The surface our binder covers is built mostly from helices, with some strand and loop alongside, and it mixes charged side chains with greasy ones. It belongs to a polyhydroxyalkanoic acid system protein from Hydrocarboniphaga, possibly a single domain of it, and the binder is a nanobody.

Here is the target: MADIEVTRAHGKSVEEARKIAERLVAQLSEEFDFKHRWEGDTLKFERSGVHGQLAITPRDLQISAKLGLLLKPLKGRIEKEIQVTLDQQLA

And here is the starting nanobody: QVQLVESGGGLVQAGGSLRLSCAASGFISNVWRMEWYRQAPGKEREGVAWISGRGHGTRYADSVKGRFTISRDNAKNTVYLQMNSLKPEDTAVYYCNVFSLDLAAGAGEYWGQGTQVTVSA

This is the structural model for those sequences.
């Protein structure tokens, strides 16, 4: 069961949404030292204590992440960072 | 004890420059994202500039773009804000902010106590 689940309508083509997803995850990777890779239309990202993915559908970006025990108290703050980054990239 | 200390604020005339520093102590991480915020009297605190943990990414509020430059020296755990062409509307208390997921360095969000910048007409 994921600790964080965020769904955001993108209003773009799937091709453009894929570019946005890559920019979003690249920004999070730069800020927080994630590694990331594509698996089909899903962008996987991870670091110590965080394992997540971003799936692209025709309508939405779907982000989910599982947090290690020591990061669970920061769930809300991490989710806020994801929401803010989505706002920036989809603007 | 994790602590952020801002410095470099002061009184300056419009058109002048100041350089703010935010020194982090008690940290052992070089991947901390750092931001500058400011709060003018009677206004909400607003983001001014952002720099990624490795220093490759920067972003600025539209109101300061072209005038302010954020940079970092990870060897010193210090972030700088170079403020040029200052205007009276830049008058505010400037705060630095760090948010980190680094478990070894104490994951969390931290704020400095602020440094006053006053720009006279």
């Amino acid at each position: 069961m994921a600790d964080i689940e965020v769904t955001r309508a993108h209003g773009k083509s799937v091709e453009e949404a894929r570019k946005i997803a890559e920019r979003l995850v690249a920004q999070l990777s730069e800020e927080f030292d994630f590694k990331h890779r594509w698996e089909g239309d899903t962008l996987k990202f991870e670091r110590s204590g965080v394992h997540g993915q971003l799936a692209i559908t025709p309508r939405d970006l779907q982000i989910s992440a599982k947090l290690g025990l020591l990061l669970k108290p920061l769930k809300g703050r991490i989710e806020k960072e994801i929401q803010v980054t989505l706002d920036q990239q989809l603007a | 004890q994790v602590q952020l200390v801002e410095s470099g604020g002061g009184l300056v005339q419009a058109g002048g420059s100041l350089r703010l520093s935010c020194a982090a102590s008690g940290f052992i991480s070089n991947v901390w994202r750092m931001e500058w915020y400011r709060q003018a009297p009677g206004k909400e605190r607003e983001g001014v500039a952002w720099i990624s943990g490795r220093g490759h990414g920067t972003r600025y509020a539209d109101s300061v773009k072209g005038r302010f430059t954020i940079s970092r020296d990870n060897a010193k755990n210090t972030v700088y804000l170079q403020m040029n062409s200052l205007k009276p509307e830049d008058t505010a208390v400037y705060y630095c902010n760090v948010f980190s997921l680094d478990l070894a360095a104490g994951a969390g969000e931290y704020w400095g106590q602020g440094t006053q910048v006053t720009v006279s007409a």

Residues are numbered sequentially along each chain, so no antibody scheme applies. All the structures are computed, and we infer each mutation's effect from how a model rates the interface, with nothing measured at the bench. Every design is built on, and compared with, the best one so far, which we call the template. Mutations are always in the nanobody.

## Design 1: D102Y

We begin in CDR3, where Asp102 only grazes the target's Arg47, and replace it with tyrosine. The design ranks worse. The model cannot place it with confidence, so we have no new contacts to read. Perhaps a small acid suits the neighborhood of an arginine better than a bulky ring does.

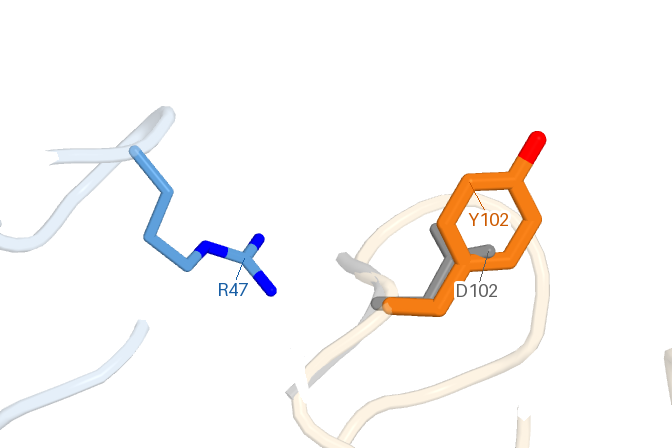
D102Y beside the target's Arg47, with the old side chain in gray, the new one in orange and target residues in blue. Dashes in these pictures mark polar contacts in a single prediction; the text counts only contacts that most of the models share.

## Design 2: R54P + F99H

Arg54, in CDR2, forms a salt bridge with the target's Asp33, while Phe99, in CDR3, rests against the target's Phe32 and Arg77. They become proline and histidine. Predicted affinity falls sharply, and no reliable pose emerges. Proline could distort its loop, and histidine is more polar than the ring it replaces, but we cannot divide the blame.

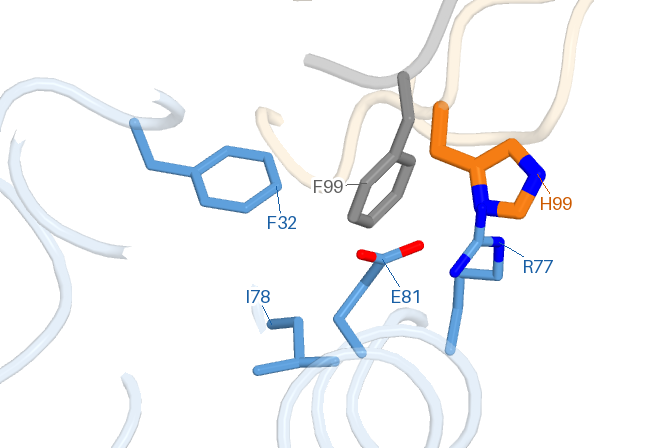
F99H, with the variant laid onto the earlier design's pose, among the target's Phe32, Arg77, Ile78 and Glu81.

## Design 3: N30S + A107P

Asn30, in CDR1, has no lasting contact with the target, and Ala107, in CDR3, just brushes the target's Leu71 and Leu74. With serine and proline in their places, predicted binding is stronger, and this becomes the template.

Ser30 still makes no consistent contact, but Pro107 nestles against the target's Leu70, Leu71 and Leu74. Over in CDR2, Arg54 and Gly55 gain backbone hydrogen bonds to the target's Glu30. A rigid, nonpolar ring plausibly suits those leucines, although neither mutation is tested alone.

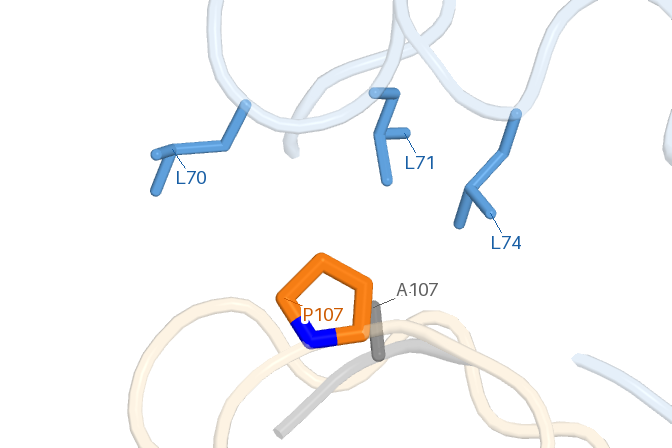
A107P next to the target's Leu70, Leu71 and Leu74.

## Design 4: W50K

Trp50, in CDR2, lies against the target's Glu31. We exchange it for lysine, and predicted affinity rises, so Lys50 is carried forward. The lysine makes only glancing contact with Glu31, while the backbone of the nanobody's Gly53 gains a hydrogen bond to that glutamate. A positive charge probably suits this acidic area, though the pose shows no salt bridge from the lysine.

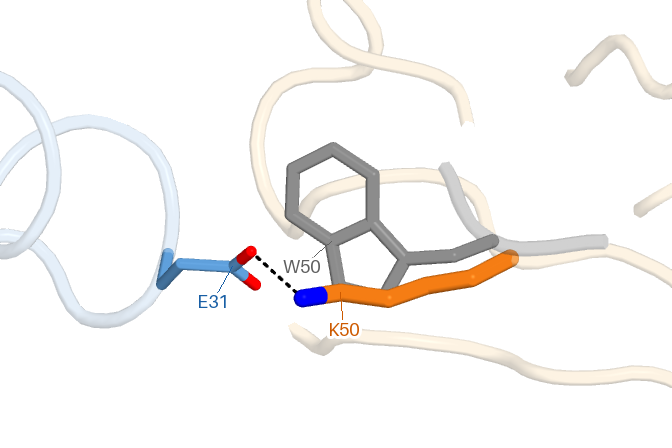
W50K beside the target's Glu31.

## Design 5: L103P

Leu103, in CDR3, sits against the target's Ser48, Leu70 and Leu71. Proline here is predicted to be harmful. It keeps Ser48 and Leu70 but loses Leu71, and elsewhere the nanobody gives up Val31's contact with the target's Phe32 and Gly53's hydrogen bond to Glu31. The ring is likely too short to cover the patch as leucine does.

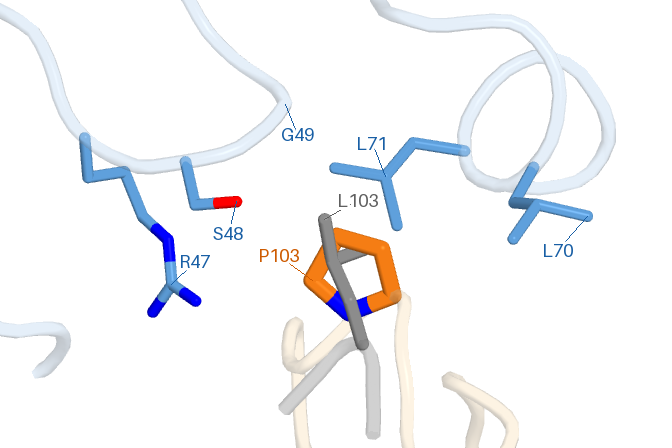
L103P with the target's Arg47, Ser48, Gly49, Leu70 and Leu71.

## Design 6: K50L

Now Lys50, in light contact with the target's Glu31, becomes leucine. Predicted binding is weaker. Leu50 finds no steady partner on the target, which suggests that a purely greasy side chain has little to offer beside a glutamate.

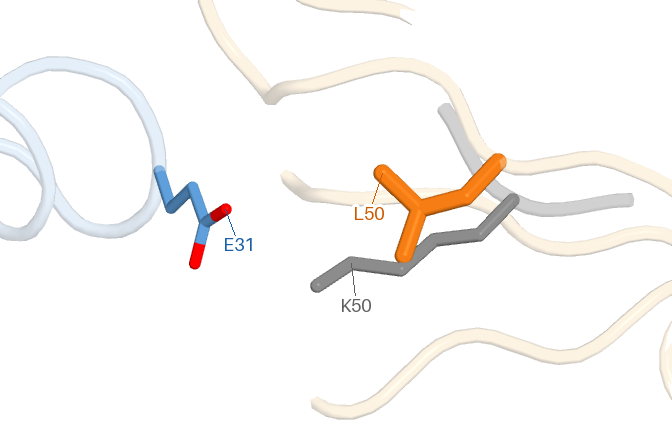
K50L near the target's Glu31.

## Design 7: G53Y

Gly53, in CDR2, uses its backbone to hydrogen bond with the target's Glu30 and Glu31. We give it a tyrosine side chain, and the design ranks worse. The ring leans on the target's Glu31 and Asp33, and the nanobody's Arg33 gains a salt bridge to Glu31. But the glycine's hydrogen bonds disappear, as do those from Arg54 and Gly55 to the target's Ser29 and Glu30. The added bulk seems to disturb the loop's close fit.

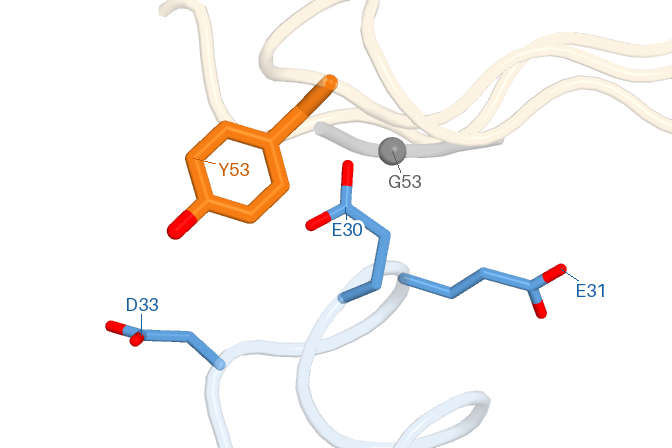
G53Y among the target's Glu30, Glu31 and Asp33.

## Design 8: R54T

Arg54 hydrogen bonds to the backbone of the target's Ser29 and Glu30, lies against Glu30, and forms a salt bridge with Asp33. We put threonine there. Predicted affinity rises, and we have a new template.

Thr54 simply hydrogen bonds to Glu30, and Gly53 loses its backbone bonds. In exchange, the nanobody's Arg33 forms a salt bridge with the target's Glu31, Lys50 settles against that same glutamate, and Arg59 reaches the target's Gln88. The smaller residue may let the nanobody reseat itself, so that its other basic side chains engage more fully.

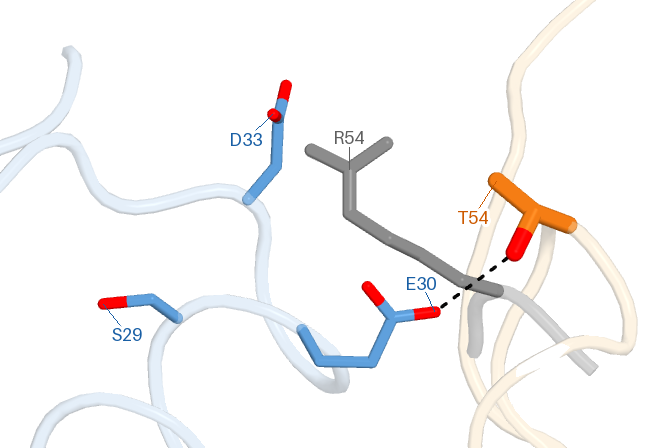
R54T with the target's Ser29, Glu30 and Asp33.

## Design 9: K50W

In this template, Lys50 forms salt bridges with the target's Glu31 and Glu81 and a hydrogen bond with Gln88. We return it to the original tryptophan. Predicted binding is far weaker, and the ring holds no stable contact with the target. Tryptophan touched Glu31 in the starting design, but the present arrangement appears to depend on lysine's charge and reach.

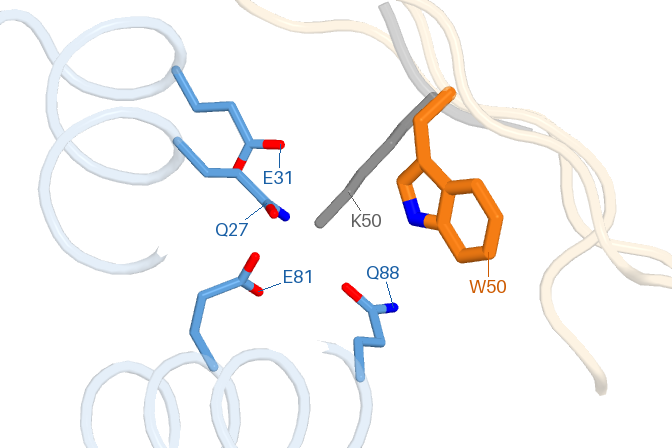
K50W among the target's Gln27, Glu31, Glu81 and Gln88.

## Design 10: G108D

Gly108, in CDR3, skims the target's Leu74. Aspartate at this position ranks worse, yet it makes the same faint contact, so the contacts do not explain the result. The loop may need glycine's flexibility, or a charge may be unwelcome near leucine.

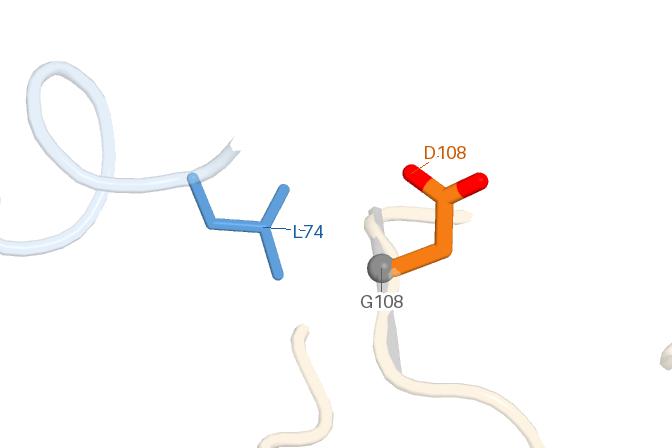
G108D near the target's Leu74.

## Design 11: L101Y + G108R

Leu101, in CDR3, fits against the target's Phe32, Arg47 and Ile78, and its backbone hydrogen bonds to Arg47. It becomes tyrosine, while Gly108, at the fringe of Leu74, becomes arginine. Predicted affinity drops a long way, and the model settles on no trustworthy pose. Tyrosine may crowd the space that leucine fills, but the arginine could also be responsible.

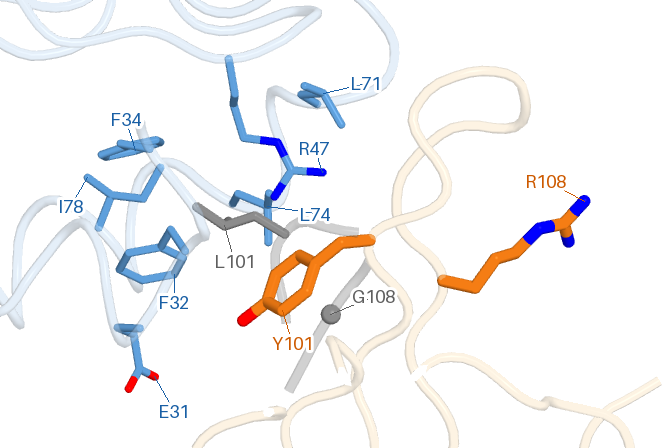
L101Y + G108R with the target's Glu31, Phe32, Phe34, Arg47, Leu71, Leu74 and Ile78.

## Design 12: K50E + T54R

Here we reverse the charge of Lys50, the partner of the target's Glu31, Glu81 and Gln88, and turn Thr54, which hydrogen bonds to Glu30, back into arginine. The pair is predicted to be very harmful.

Arg54 recovers its old contacts, including the salt bridge to Asp33, but Glu50 now sits close to the like charge of Glu31. Arginine at 54 has already ranked below threonine, and repulsion at position 50 probably deepens the loss.

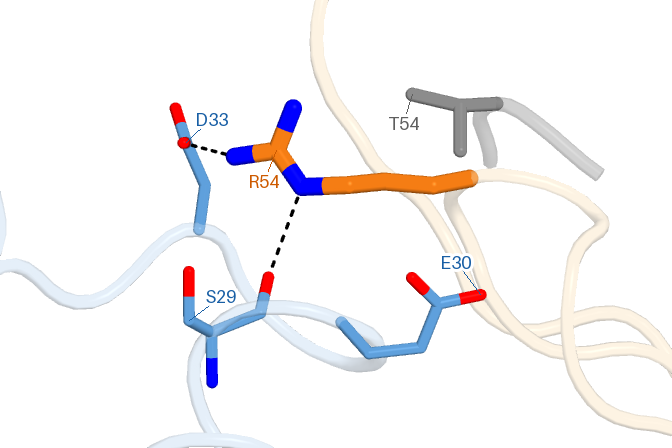
T54R beside the target's Ser29, Glu30 and Asp33.

## Design 13: F99Y

Phe99 lies against the target's Phe32, Arg77 and Ile78, and tyrosine adds just a hydroxyl. The design ranks far worse. Tyr99 keeps Phe32 and Arg77 and hydrogen bonds to Glu31, but loses Ile78. Although some contacts appear elsewhere, Lys50 no longer rests on Glu31 and the nanobody's Ser52 lets go of Glu30. The hydroxyl may pull the ring out of its nonpolar seat and unsettle CDR2 as well.

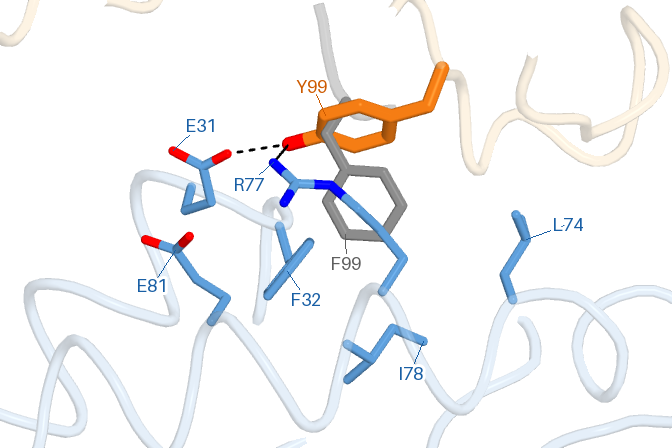
F99Y among the target's Glu31, Phe32, Leu74, Arg77, Ile78 and Glu81.

## Design 14: L101F + D102S

Leu101, in contact with the target's Phe32, Arg47 and Ile78, becomes phenylalanine, and Asp102, at the edge of Arg47, becomes serine. Predicted binding is much weaker, and the pose is too uncertain to interpret. Both designs with an aromatic ring at 101 fare badly, which hints at a size limit, but each carries a second mutation.

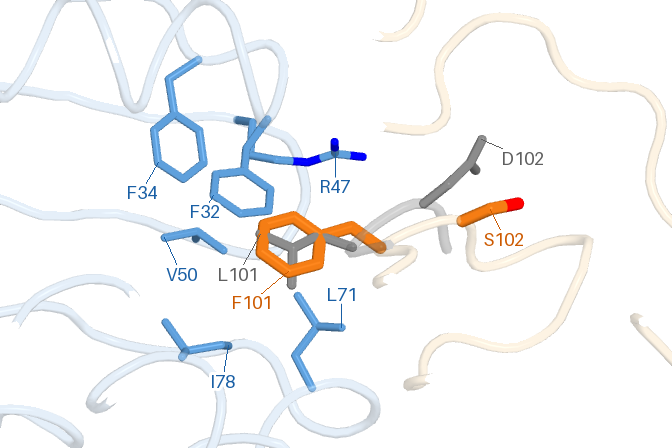
L101F + D102S with the target's Phe32, Phe34, Arg47, Val50, Leu71 and Ile78.

## Design 15: S100E

Ser100, in CDR3, has only a slight contact with the target's Leu74. With glutamate there, predicted affinity falls steeply. That slight contact remains, and the changes appear elsewhere. Leu101 loses its backbone bond to the target's Arg47, Leu103 leaves Ser48, and the nanobody's Arg33 loses its salt bridge to Glu31. The nanobody's Glu35 also comes close to the like-charged Glu81 of the target. Serine may matter mainly for how the loop sits.

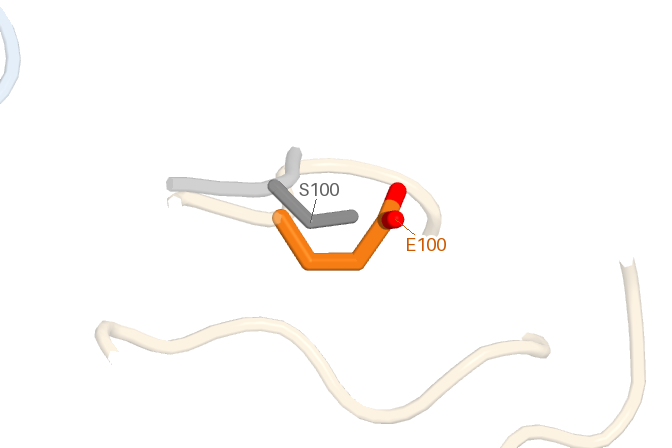
S100E, with no target residue close enough to be drawn.

## Design 16: S100F + D102E

Ser100 and Asp102, in marginal contact with the target's Leu74 and Arg47 respectively, become phenylalanine and glutamate. This design ranks far below the template. Glu102 does form a salt bridge with Arg47, while Phe100 finds no regular partner. A second large residue at 100 again accompanies a large loss, so size may be the trouble, though this pair cannot prove it.

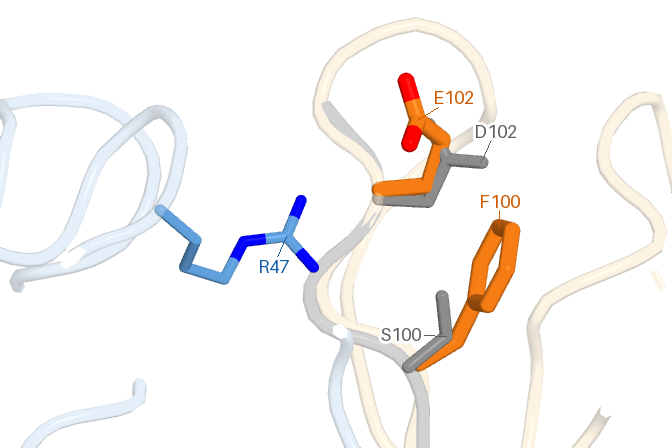
S100F + D102E near the target's Arg47.

## Design 17: P107F

Pro107 rests on the target's Leu71 in the current template, and we change it to phenylalanine. The mutation is predicted to be harmless, with the ranking about level, and the template keeps its proline. Phe107 touches both Leu70 and Leu71. This spot seems to accept either nonpolar ring, with no clear reward for the extra contact.

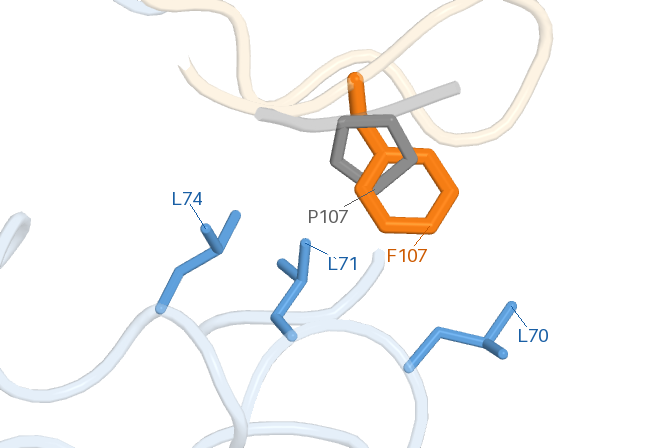
P107F next to the target's Leu70, Leu71 and Leu74.

## What this target wants

The best overall is design 8, which carries N30S + W50K + R54T + A107P. It ranks far better than the start, and its interface is predicted with confidence.

Its sequence is: QVQLVESGGGLVQAGGSLRLSCAASGFISSVWRMEWYRQAPGKEREGVAKISGTGHGTRYADSVKGRFTISRDNAKNTVYLQMNSLKPEDTAVYYCNVFSLDLAAGPGEYWGQGTQVTVSA

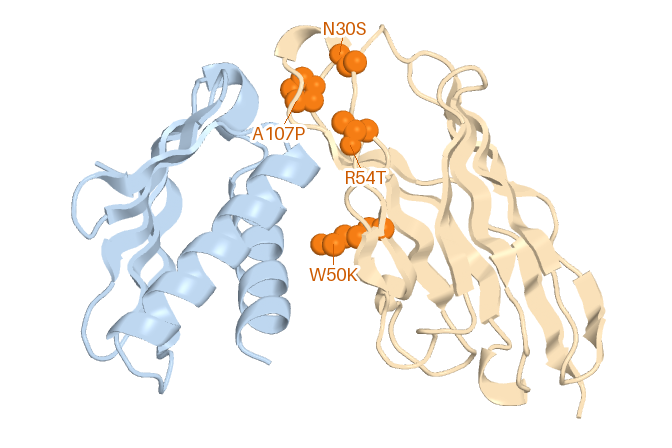
The whole final complex, with the target in pale blue, the nanobody in pale orange and the side chains that differ from the start as orange spheres.

On the acidic side of the site, the predictions favor basic residues facing the target's Glu31 and Glu81. The nanobody supplies Arg33 and Lys50, and lysine ranks above both tryptophan and leucine at 50. Around the target's Glu30, they favor a compact CDR2, with glycine at 53 and hydrogen bonds from Ser52, Thr54 and the backbone of Gly57. Arg59 extends the interface to the target's Gln27 and Gln88.

On the greasy side, they favor closely fitted nonpolar residues in CDR3: Phe99 and Leu101 against the target's Phe32 and Ile78, Leu103 across Leu70 and Leu71, and proline or phenylalanine at 107. Leu101 also anchors its backbone to the target's Arg47, and Glu109 pairs with Arg77, though Glu109 is never varied.

The predictions argue against a hydroxyl on the ring at 99, proline at 103, tyrosine at 53 or 102, and acids at 100 or 108. Less certainly, because these come in pairs, they discourage an acid at 50, an aromatic ring at 101 and bulk at 100. Throughout, they favor keeping both sides of the site engaged over adding any one hydrogen bond or salt bridge.